Engineer: What makes this site hard is its mixture. The target is a bacterial protein of the catechol 2,3-dioxygenase-like lactoylglutathione lyase family, and the patch we face has a greasy hollow between strands, charged residues around it, and loops rich in glycine and proline that offer mostly backbone. An antibody has to satisfy all three at once. The binder is a heavy-chain and light-chain variable pair, and residues are numbered sequentially along each chain.

The target sequence: MLKKLMFVTIYVSDQDRALAFYTEKLGLEKVADNPGPDGRFLTVAASDRSVQIVLWPGDPGQGPVGVAPGPVFIESDDLRKEFDVLRSRGVRFVEPEPLDYAFGVRATALDPDGNRIELRQPKRG

The starting heavy and light chains, our first baseline: VH: QVQLQQPGSELVRPGASVKLSCKASGYTFTGDPAHWVKQRPGQGLEWIGNIQPYNGKTNYNEKFKRKATLTVDTSSNTAYMELSSLTSEDSAVYFCTVGYNRYWGQGTSVTVSS VL: DVVMTQTPLSLPVSLGDQASISCRSSQSVVDYFGYDSLHWYLQKPGQSPKLLIYKADFRLSGVPDRFSGSGSGTDFTLKISRVEAEDLGVYFCSQGVTTPVTFGGGTKLEIK

Backbone model:
Amino acid sequence: MLKKLMFVTIYVSDQDRALAFYTEKLGLEKVADNPGPDGRFLTVAASDRSVQIVLWPGDPGQGPVGVAPGPVFIESDDLRKEFDVLRSRGVRFVEPEPLDYAFGVRATALDPDGNRIELRQPKRG
Amino acid sequence: QVQLQQPGSELVRPGASVKLSCKASGYTFTGDPAHWVKQRPGQGLEWIGNIQPYNGKTNYNEKFKRKATLTVDTSSNTAYMELSSLTSEDSAVYFCTVGYNRYWGQGTSVTVSS
Amino acid sequence: DVVMTQTPLSLPVSLGDQASISCRSSQSVVDYFGYDSLHWYLQKPGQSPKLLIYKADFRLSGVPDRFSGSGSGTDFTLKISRVEAEDLGVYFCSQGVTTPVTFGGGTKLEIK
């Protein structure tokens, strides 16, 4: 079953300027800030922290450029089962089957316009 | 439709500097980084560094921190890399790449010759 | 620096063979999004590298489906189910999670 949103991604031209807006103007809280060659993994959230907004380098308002991450990440409690259910409903996927990775199981659904929806089953424990 | 235009070759003397250009068409330098990669003949690829175009923030491979300087002129939609104090070790092909490595220039062959 | 070790260094094949190339990283390349930040490129003689597979197993649009990537964490494989003449060249893997970005040493796919 698809359970909750994990991340949403907003593409920004300047991560520090964006952080100031989301924290100082909108009152969101910085949650993660980790370095990397393509940019910081920089997230903000509302006080309940139910969903993290990733502020990722890119062209504002254009969505992913090149092979940038998809904008929406959704948690599943049993992704291998959900993959079969969704595929039987006609949902297209990038992968022919769900894949194991370091943090659990993953798959990438495509909407009718080709937008990526990243599905994740976290490891239990 | 995306193209990164780089000069084909540069012949330079030891001790000089050279400024390599990477002009984009069909792609606009904004927030996502532009990377530069070195390849010596018969050798692998070395990452030199990148630059976030809007704010000018750079990340360098420590090996190249005193060799390369990265800039972007957003008004001309052109990324630049300046290589200083050239030696024969700097003779290589230099690539620019954007779009999280989806798009590559064809490379500039730099020859440092006495 | 994350060391990317490719094997074999040279892979002689006949056209139509299956080819398999290994890339091992000295530490995990899993990024904070949960992707394996491991990418595969083909460089043909006199050309720039071309991205084939990104994030370990996502095939770039326009790349033939005979190319597939697999693996996770530190151990990754690129497979070509039926080698064609246009597939010949040098294959590189890279990691993009830790500065500096690093590349494998390359695997030359060539006719035996």

Analyst: One caution covers everything that follows. Structures and outcomes alike are computed: a model's prediction of the interface, not a laboratory measurement, decides whether a substitution counts as better or worse.

Engineer: Start in CDR-L1 with light-chain G34L. The glycine sits near the target's Y101, F103, R106 and R120 but makes no firm contact. What does leucine do?

Analyst: It is predicted to be harmless, about level with the baseline, which stays as it is. L34 now rests against Y101 and F103. Elsewhere, heavy-chain N59 gains an H-bond to the backbone of P37, while heavy-chain N55 loses its H-bond to D14 and light-chain V30 leaves A102. Perhaps the gains and losses offset each other.

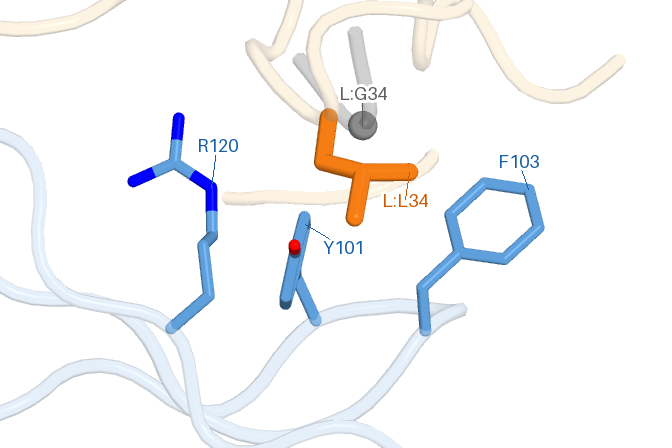
Light-chain G34L near the target's Y101, F103 and R120, with the old side chain gray, the new one orange and the target's residues blue. Dashes in these pictures mark polar contacts in a single prediction; the description keeps to bonds found in a majority of the models.

Engineer: Next is heavy-chain N50Q, in CDR-H2. The asparagine's side chain H-bonds to the backbone of the target's P37. Glutamine has the same amide on a longer arm.

Analyst: The calculation sees no real difference, so N50 stays in the baseline. Q50 only grazes P37 and its H-bond is gone, as is the one from heavy-chain N55 to D14. The likely inference is that neither H-bond counts for much in this prediction.

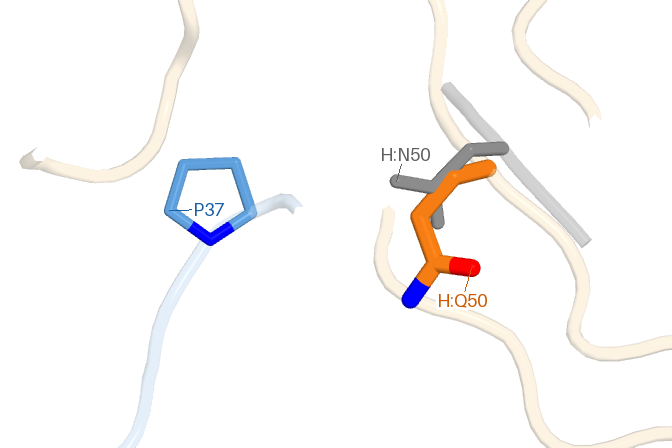
Heavy-chain N50Q beside the target's P37.

Engineer: Now CDR-H1, with heavy-chain D32K. The aspartate lies against G58 in a target loop. The substitution reverses the charge and lengthens the side chain.

Analyst: This mutant is strongly disfavored by the calculation, and the baseline keeps D32. The model no longer settles on a reliable placement, so there are no new contacts to read. The old contact doesn't explain so large a drop; the reversed charge is a suspect, no more.

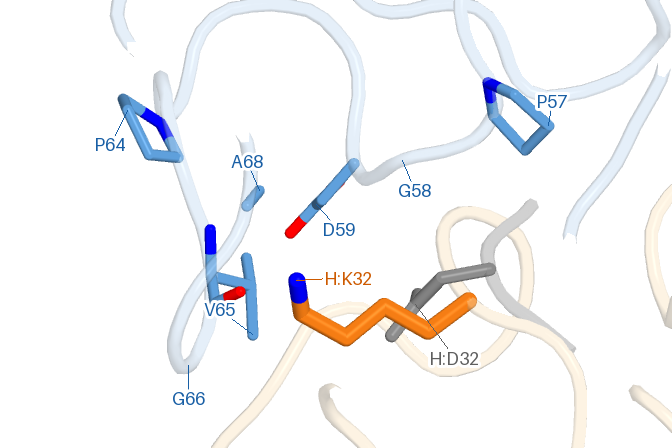
Heavy-chain D32K laid onto the earlier design's pose, with the target's P57, G58, D59, P64, V65, G66 and A68.

Engineer: Light-chain F33Y, in CDR-L1, adds a single hydroxyl. The phenylalanine ring fills the hollow formed by the target's F41, V54, W56, P69 and F73, and its backbone H-bonds to R120.

Analyst: Tyrosine is predicted to be very harmful here, and F33 stays. Again the model finds no dependable pose. A plausible reason is that the hydroxyl puts a polar group among greasy side chains.

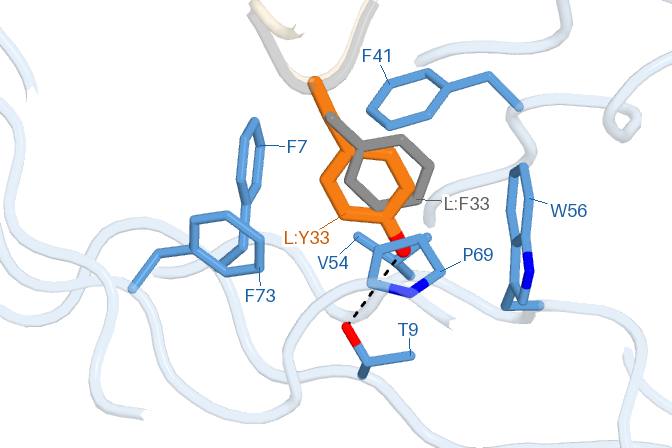
Light-chain F33Y and the target's F7, T9, F41, V54, W56, P69 and F73.

Engineer: Over to CDR-H3 and heavy-chain Y100Q. The tyrosine lies against the target's D38, W56 and A68, with H-bonds to W56 and to the backbone of P57. Glutamine gives up the ring but keeps polar groups.

Analyst: The calculation favors it, so Q100 joins the baseline. The new side chain H-bonds to the backbone of V67 and A68 and rests against D38, V67 and A68. Nearby, heavy-chain G99 pairs backbone to backbone with V67, and heavy-chain T30 H-bonds to the backbone of G58. An amide probably suits this stretch because the loop presents polar backbone groups.

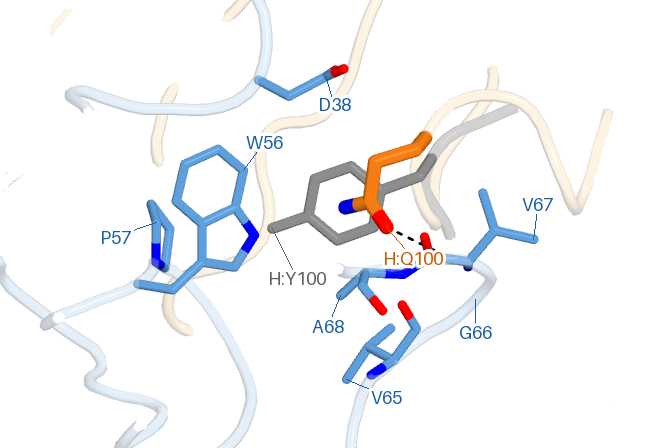
Heavy-chain Y100Q with the target's D38, W56, P57, V65, G66, V67 and A68.

Engineer: The next mutant carries three substitutions: heavy-chain T28R in CDR-H1, and light-chain Y32G and G34E in CDR-L1. T28 has no steady contact, Y32 lies against the target's N34 and F41, and G34 only skims Y101, F103 and R120.

Analyst: Together they are predicted to be helpful, and all three enter the baseline. R28 comes near D59 without a firm contact, G32 retains only a light touch on F7 and F41, and E34 lies against F103. Light-chain V30 leaves A102 and light-chain F58 leaves T108. Since the three were never separated, none can take the credit, and the contacts don't show where the gain comes from.

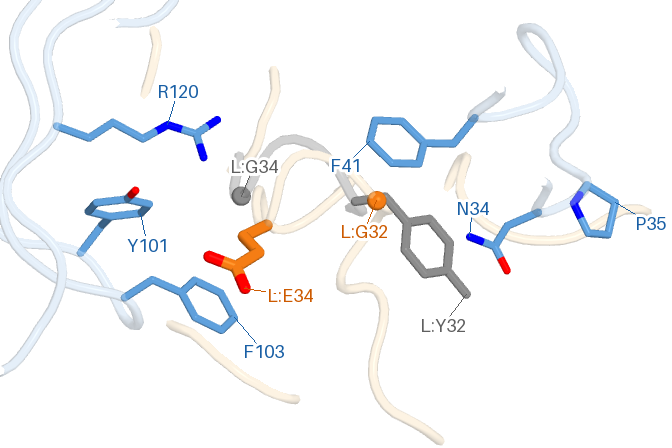
Light-chain Y32G and G34E with the target's N34, P35, F41, Y101, F103 and R120.

Engineer: In CDR-L3, light-chain V97L adds a little greasy bulk. The valine just brushes the target's P35, G36 and P37.

Analyst: It is favored by the calculation, and L97 is carried forward. Yet the listed contacts don't change: leucine brushes the same three residues. Extra bulk beside a proline-rich loop may help, but the contacts themselves leave the gain unexplained.

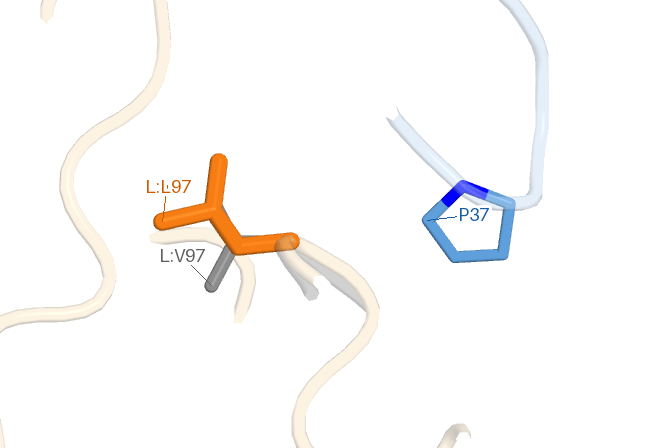
Light-chain V97L beside the target's P37.

Engineer: Back to the hollow with light-chain F33A. In the current baseline, F33 lies against the target's F7, F41, V54, P69 and F73, with its backbone H-bonded to R120. Alanine is greasy too, but small.

Analyst: The prediction is severely harmful, and F33 stays. No trustworthy pose comes out. Alanine presumably leaves much of the hollow empty. Read with F33Y, the result suggests that this spot needs both greasiness and size.

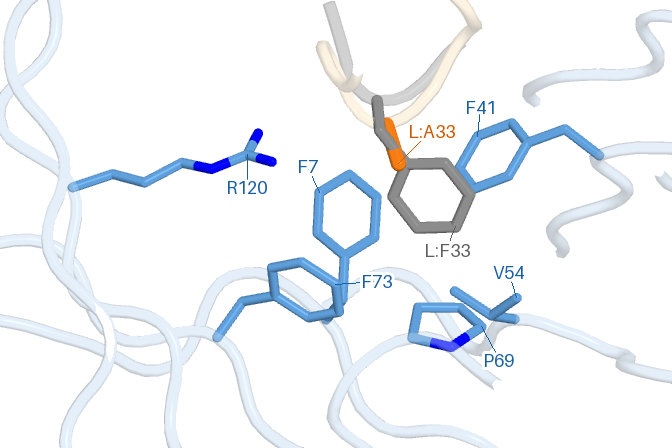
Light-chain F33A with the target's F7, F41, V54, P69, F73 and R120.

Engineer: Heavy-chain D32 again, this time D32L. The aspartate now lies against the target's V65, and leucine would trade its charge for a greasy side chain.

Analyst: The calculation disfavors it, so D32 remains. Leucine does reach more surface, touching P57 as well as V65, and heavy-chain R28 now rests against D59. But heavy-chain T30 loses its H-bond to the backbone of G58 and its contact with D59, and heavy-chain Y54 leaves S13. The added greasy contact apparently doesn't repay what shifts around it.

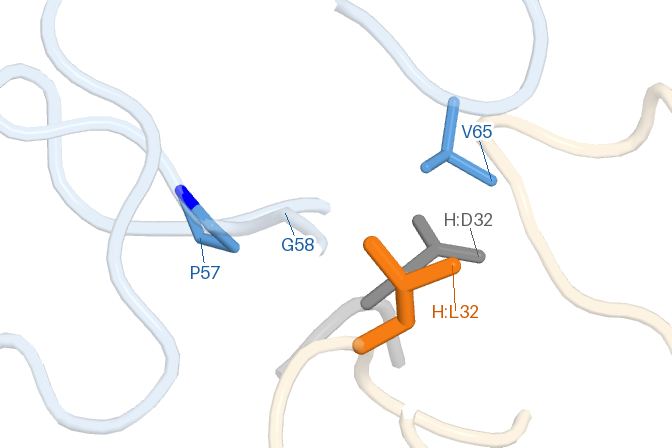
Heavy-chain D32L with the target's P57, G58 and V65.

Engineer: Heavy-chain N101R puts a positive charge into CDR-H3. The asparagine has no steady contact with the target.

Analyst: This one is predicted to be helpful, and R101 becomes part of the baseline. The arginine forms a salt bridge with the target's D38, and heavy-chain Y103 settles against G66. Opposite charges meeting where there was no contact before is the likely reason.

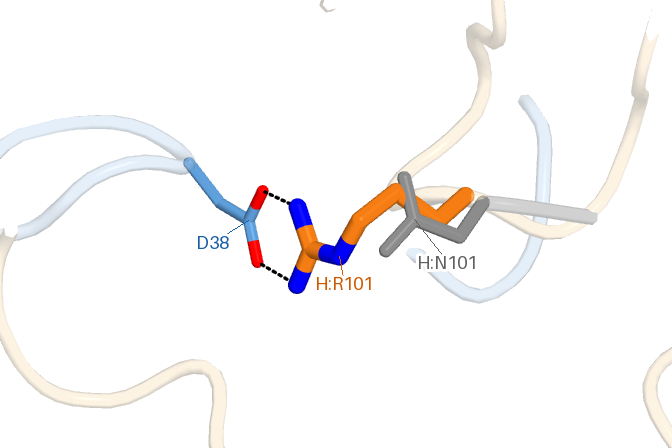
Heavy-chain N101R and the target's D38.

Engineer: Light-chain Y54K is a framework change at the edge of the site. The tyrosine lies against the target's V67 and H-bonds to R116.

Analyst: Lysine is heavily disfavored by the calculation, and Y54 stays. K54 still touches V67, but the H-bond is gone and a positive charge now sits close to R116. Light-chain Y35 also loses its contact with F73. Repulsion between like charges is the simplest inference.

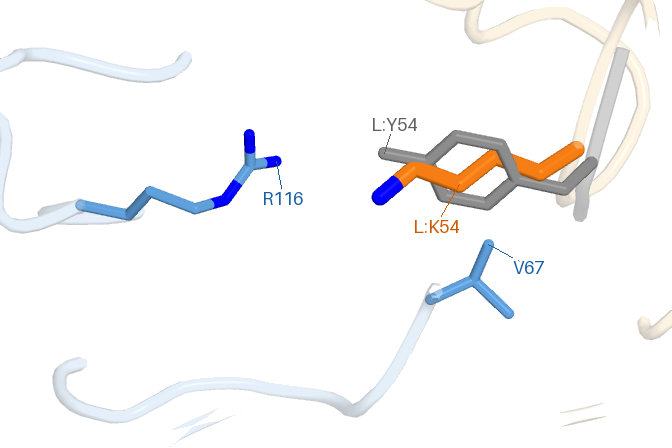
Light-chain Y54K with the target's V67 and R116.

Engineer: Does the new baseline, with R101 in place, change the answer for heavy-chain D32L? The aspartate still lies against the target's V65.

Analyst: The answer is still no, and by a wider margin: the mutant falls far below the baseline, which keeps D32. Leucine again meets P57 and V65, and heavy-chain R28 touches P60. Heavy-chain T30 again loses G58 and D59, and heavy-chain N55 leaves D14. The same trade seems to be at work, though the contacts don't say why the penalty grows.

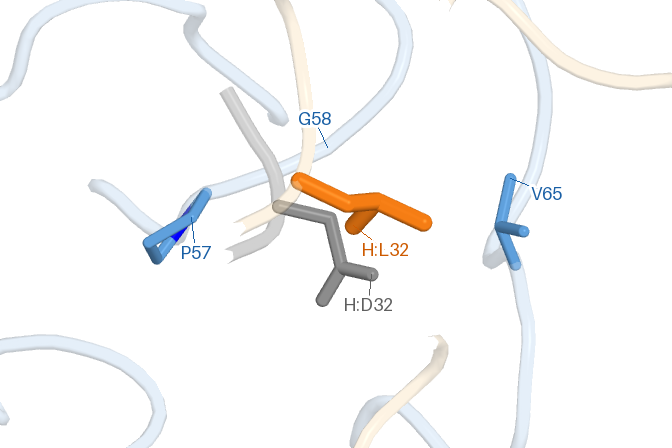
Heavy-chain D32L, on the baseline carrying R101, with the target's P57, G58 and V65.

Engineer: Heavy-chain R102Y, also in CDR-H3. The arginine lies against the target's G66 and V67, and its side chain H-bonds to the backbone of G66.

Analyst: It comes out level, so R102 stays in the baseline. Tyrosine keeps both packing contacts but not the H-bond. Around it, heavy-chain D32 leaves V65, while light-chain Y35 comes to rest against R106. Retained packing may be enough to hold the prediction steady.

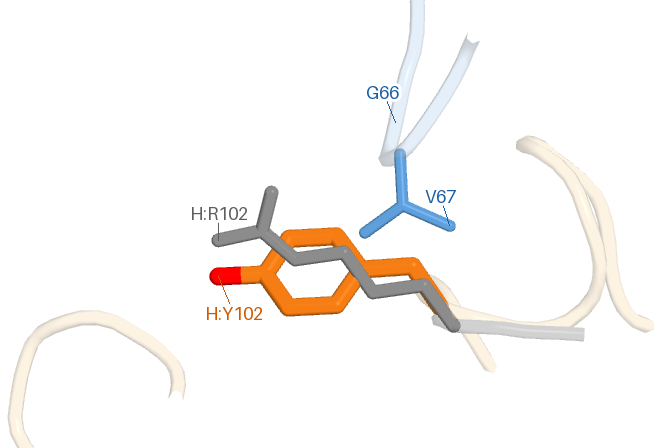
Heavy-chain R102Y with the target's G66 and V67.

Engineer: Heavy-chain R101F tests the recent arginine, which forms the salt bridge with the target's D38. Phenylalanine offers a ring and no charge.

Analyst: The calculation disfavors it, and R101 is kept. F101 only skims D38, the salt bridge disappears, and heavy-chain H35 loses its own H-bond to D38. A neutral ring probably can't answer an acid as arginine does.

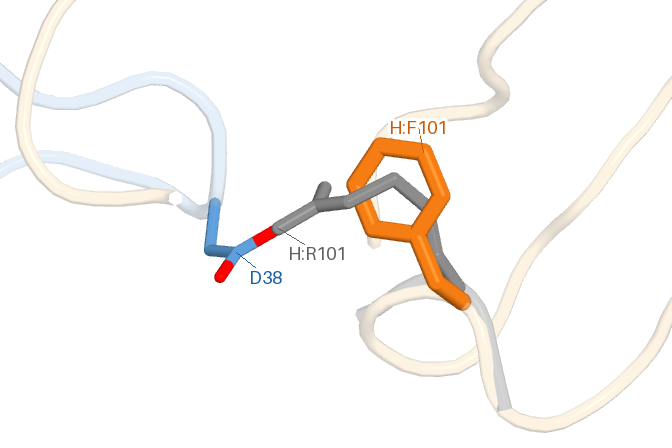
Heavy-chain R101F beside the target's D38.

Engineer: And heavy-chain H35Q, in CDR-H1? The histidine H-bonds to the target's D38 and lies against P37.

Analyst: It is predicted to be harmless, neither gain nor loss, so H35 stays. Q35 keeps the H-bond to D38 but gives up P37, and heavy-chain Y103 and light-chain T99 each lose a contact. The retained H-bond may be what keeps it level.

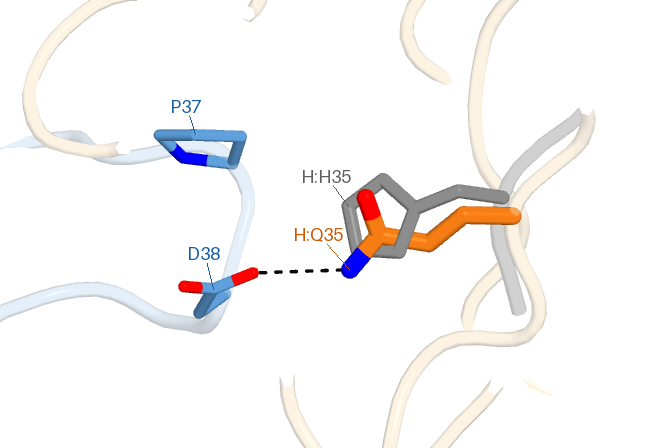
Heavy-chain H35Q with the target's P37 and D38.

Engineer: Where does that leave the baseline?

Analyst: The best design is the one carrying heavy-chain T28R, Y100Q and N101R with light-chain Y32G, G34E and V97L. It is predicted to be far better than the start, with a confident modelled interface. Whether it binds in reality is unknown.

The final heavy and light chains: VH: QVQLQQPGSELVRPGASVKLSCKASGYRFTGDPAHWVKQRPGQGLEWIGNIQPYNGKTNYNEKFKRKATLTVDTSSNTAYMELSSLTSEDSAVYFCTVGQRRYWGQGTSVTVSS VL: DVVMTQTPLSLPVSLGDQASISCRSSQSVVDGFEYDSLHWYLQKPGQSPKLLIYKADFRLSGVPDRFSGSGSGTDFTLKISRVEAEDLGVYFCSQGLTTPVTFGGGTKLEIK

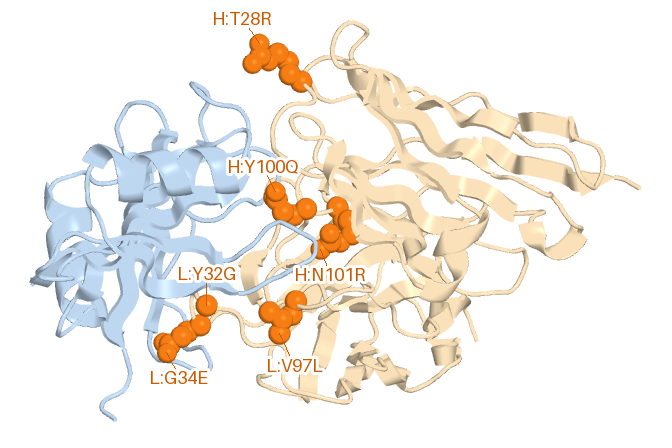
The whole final complex, target pale blue and binder pale orange, with the side chains that differ from the start as orange spheres.

Engineer: So what does this target want from a binder?

Analyst: In the hollow, the predictions favor a large, purely greasy ring at light-chain 33; a hydroxyl or a small side chain there costs dearly. Facing D38, they favor a positive charge at heavy-chain 101 over either asparagine or phenylalanine. Along the V67 and A68 loop, they favor glutamine at heavy-chain 100, whose side chain can H-bond to backbone, over tyrosine.

Heavy-chain 32 should stay aspartate: lysine and leucine both fail, though its contacts don't fully show why. By R116, keep the tyrosine at light-chain 54 and avoid lysine's positive charge. Heavy-chain 35, 50 and 102 tolerate the single swaps tried, so they look like poor places to seek large gains. Leucine at light-chain 97 is favored for reasons the contacts leave open, and the benefit of T28R, Y32G and G34E belongs to the trio until someone separates them.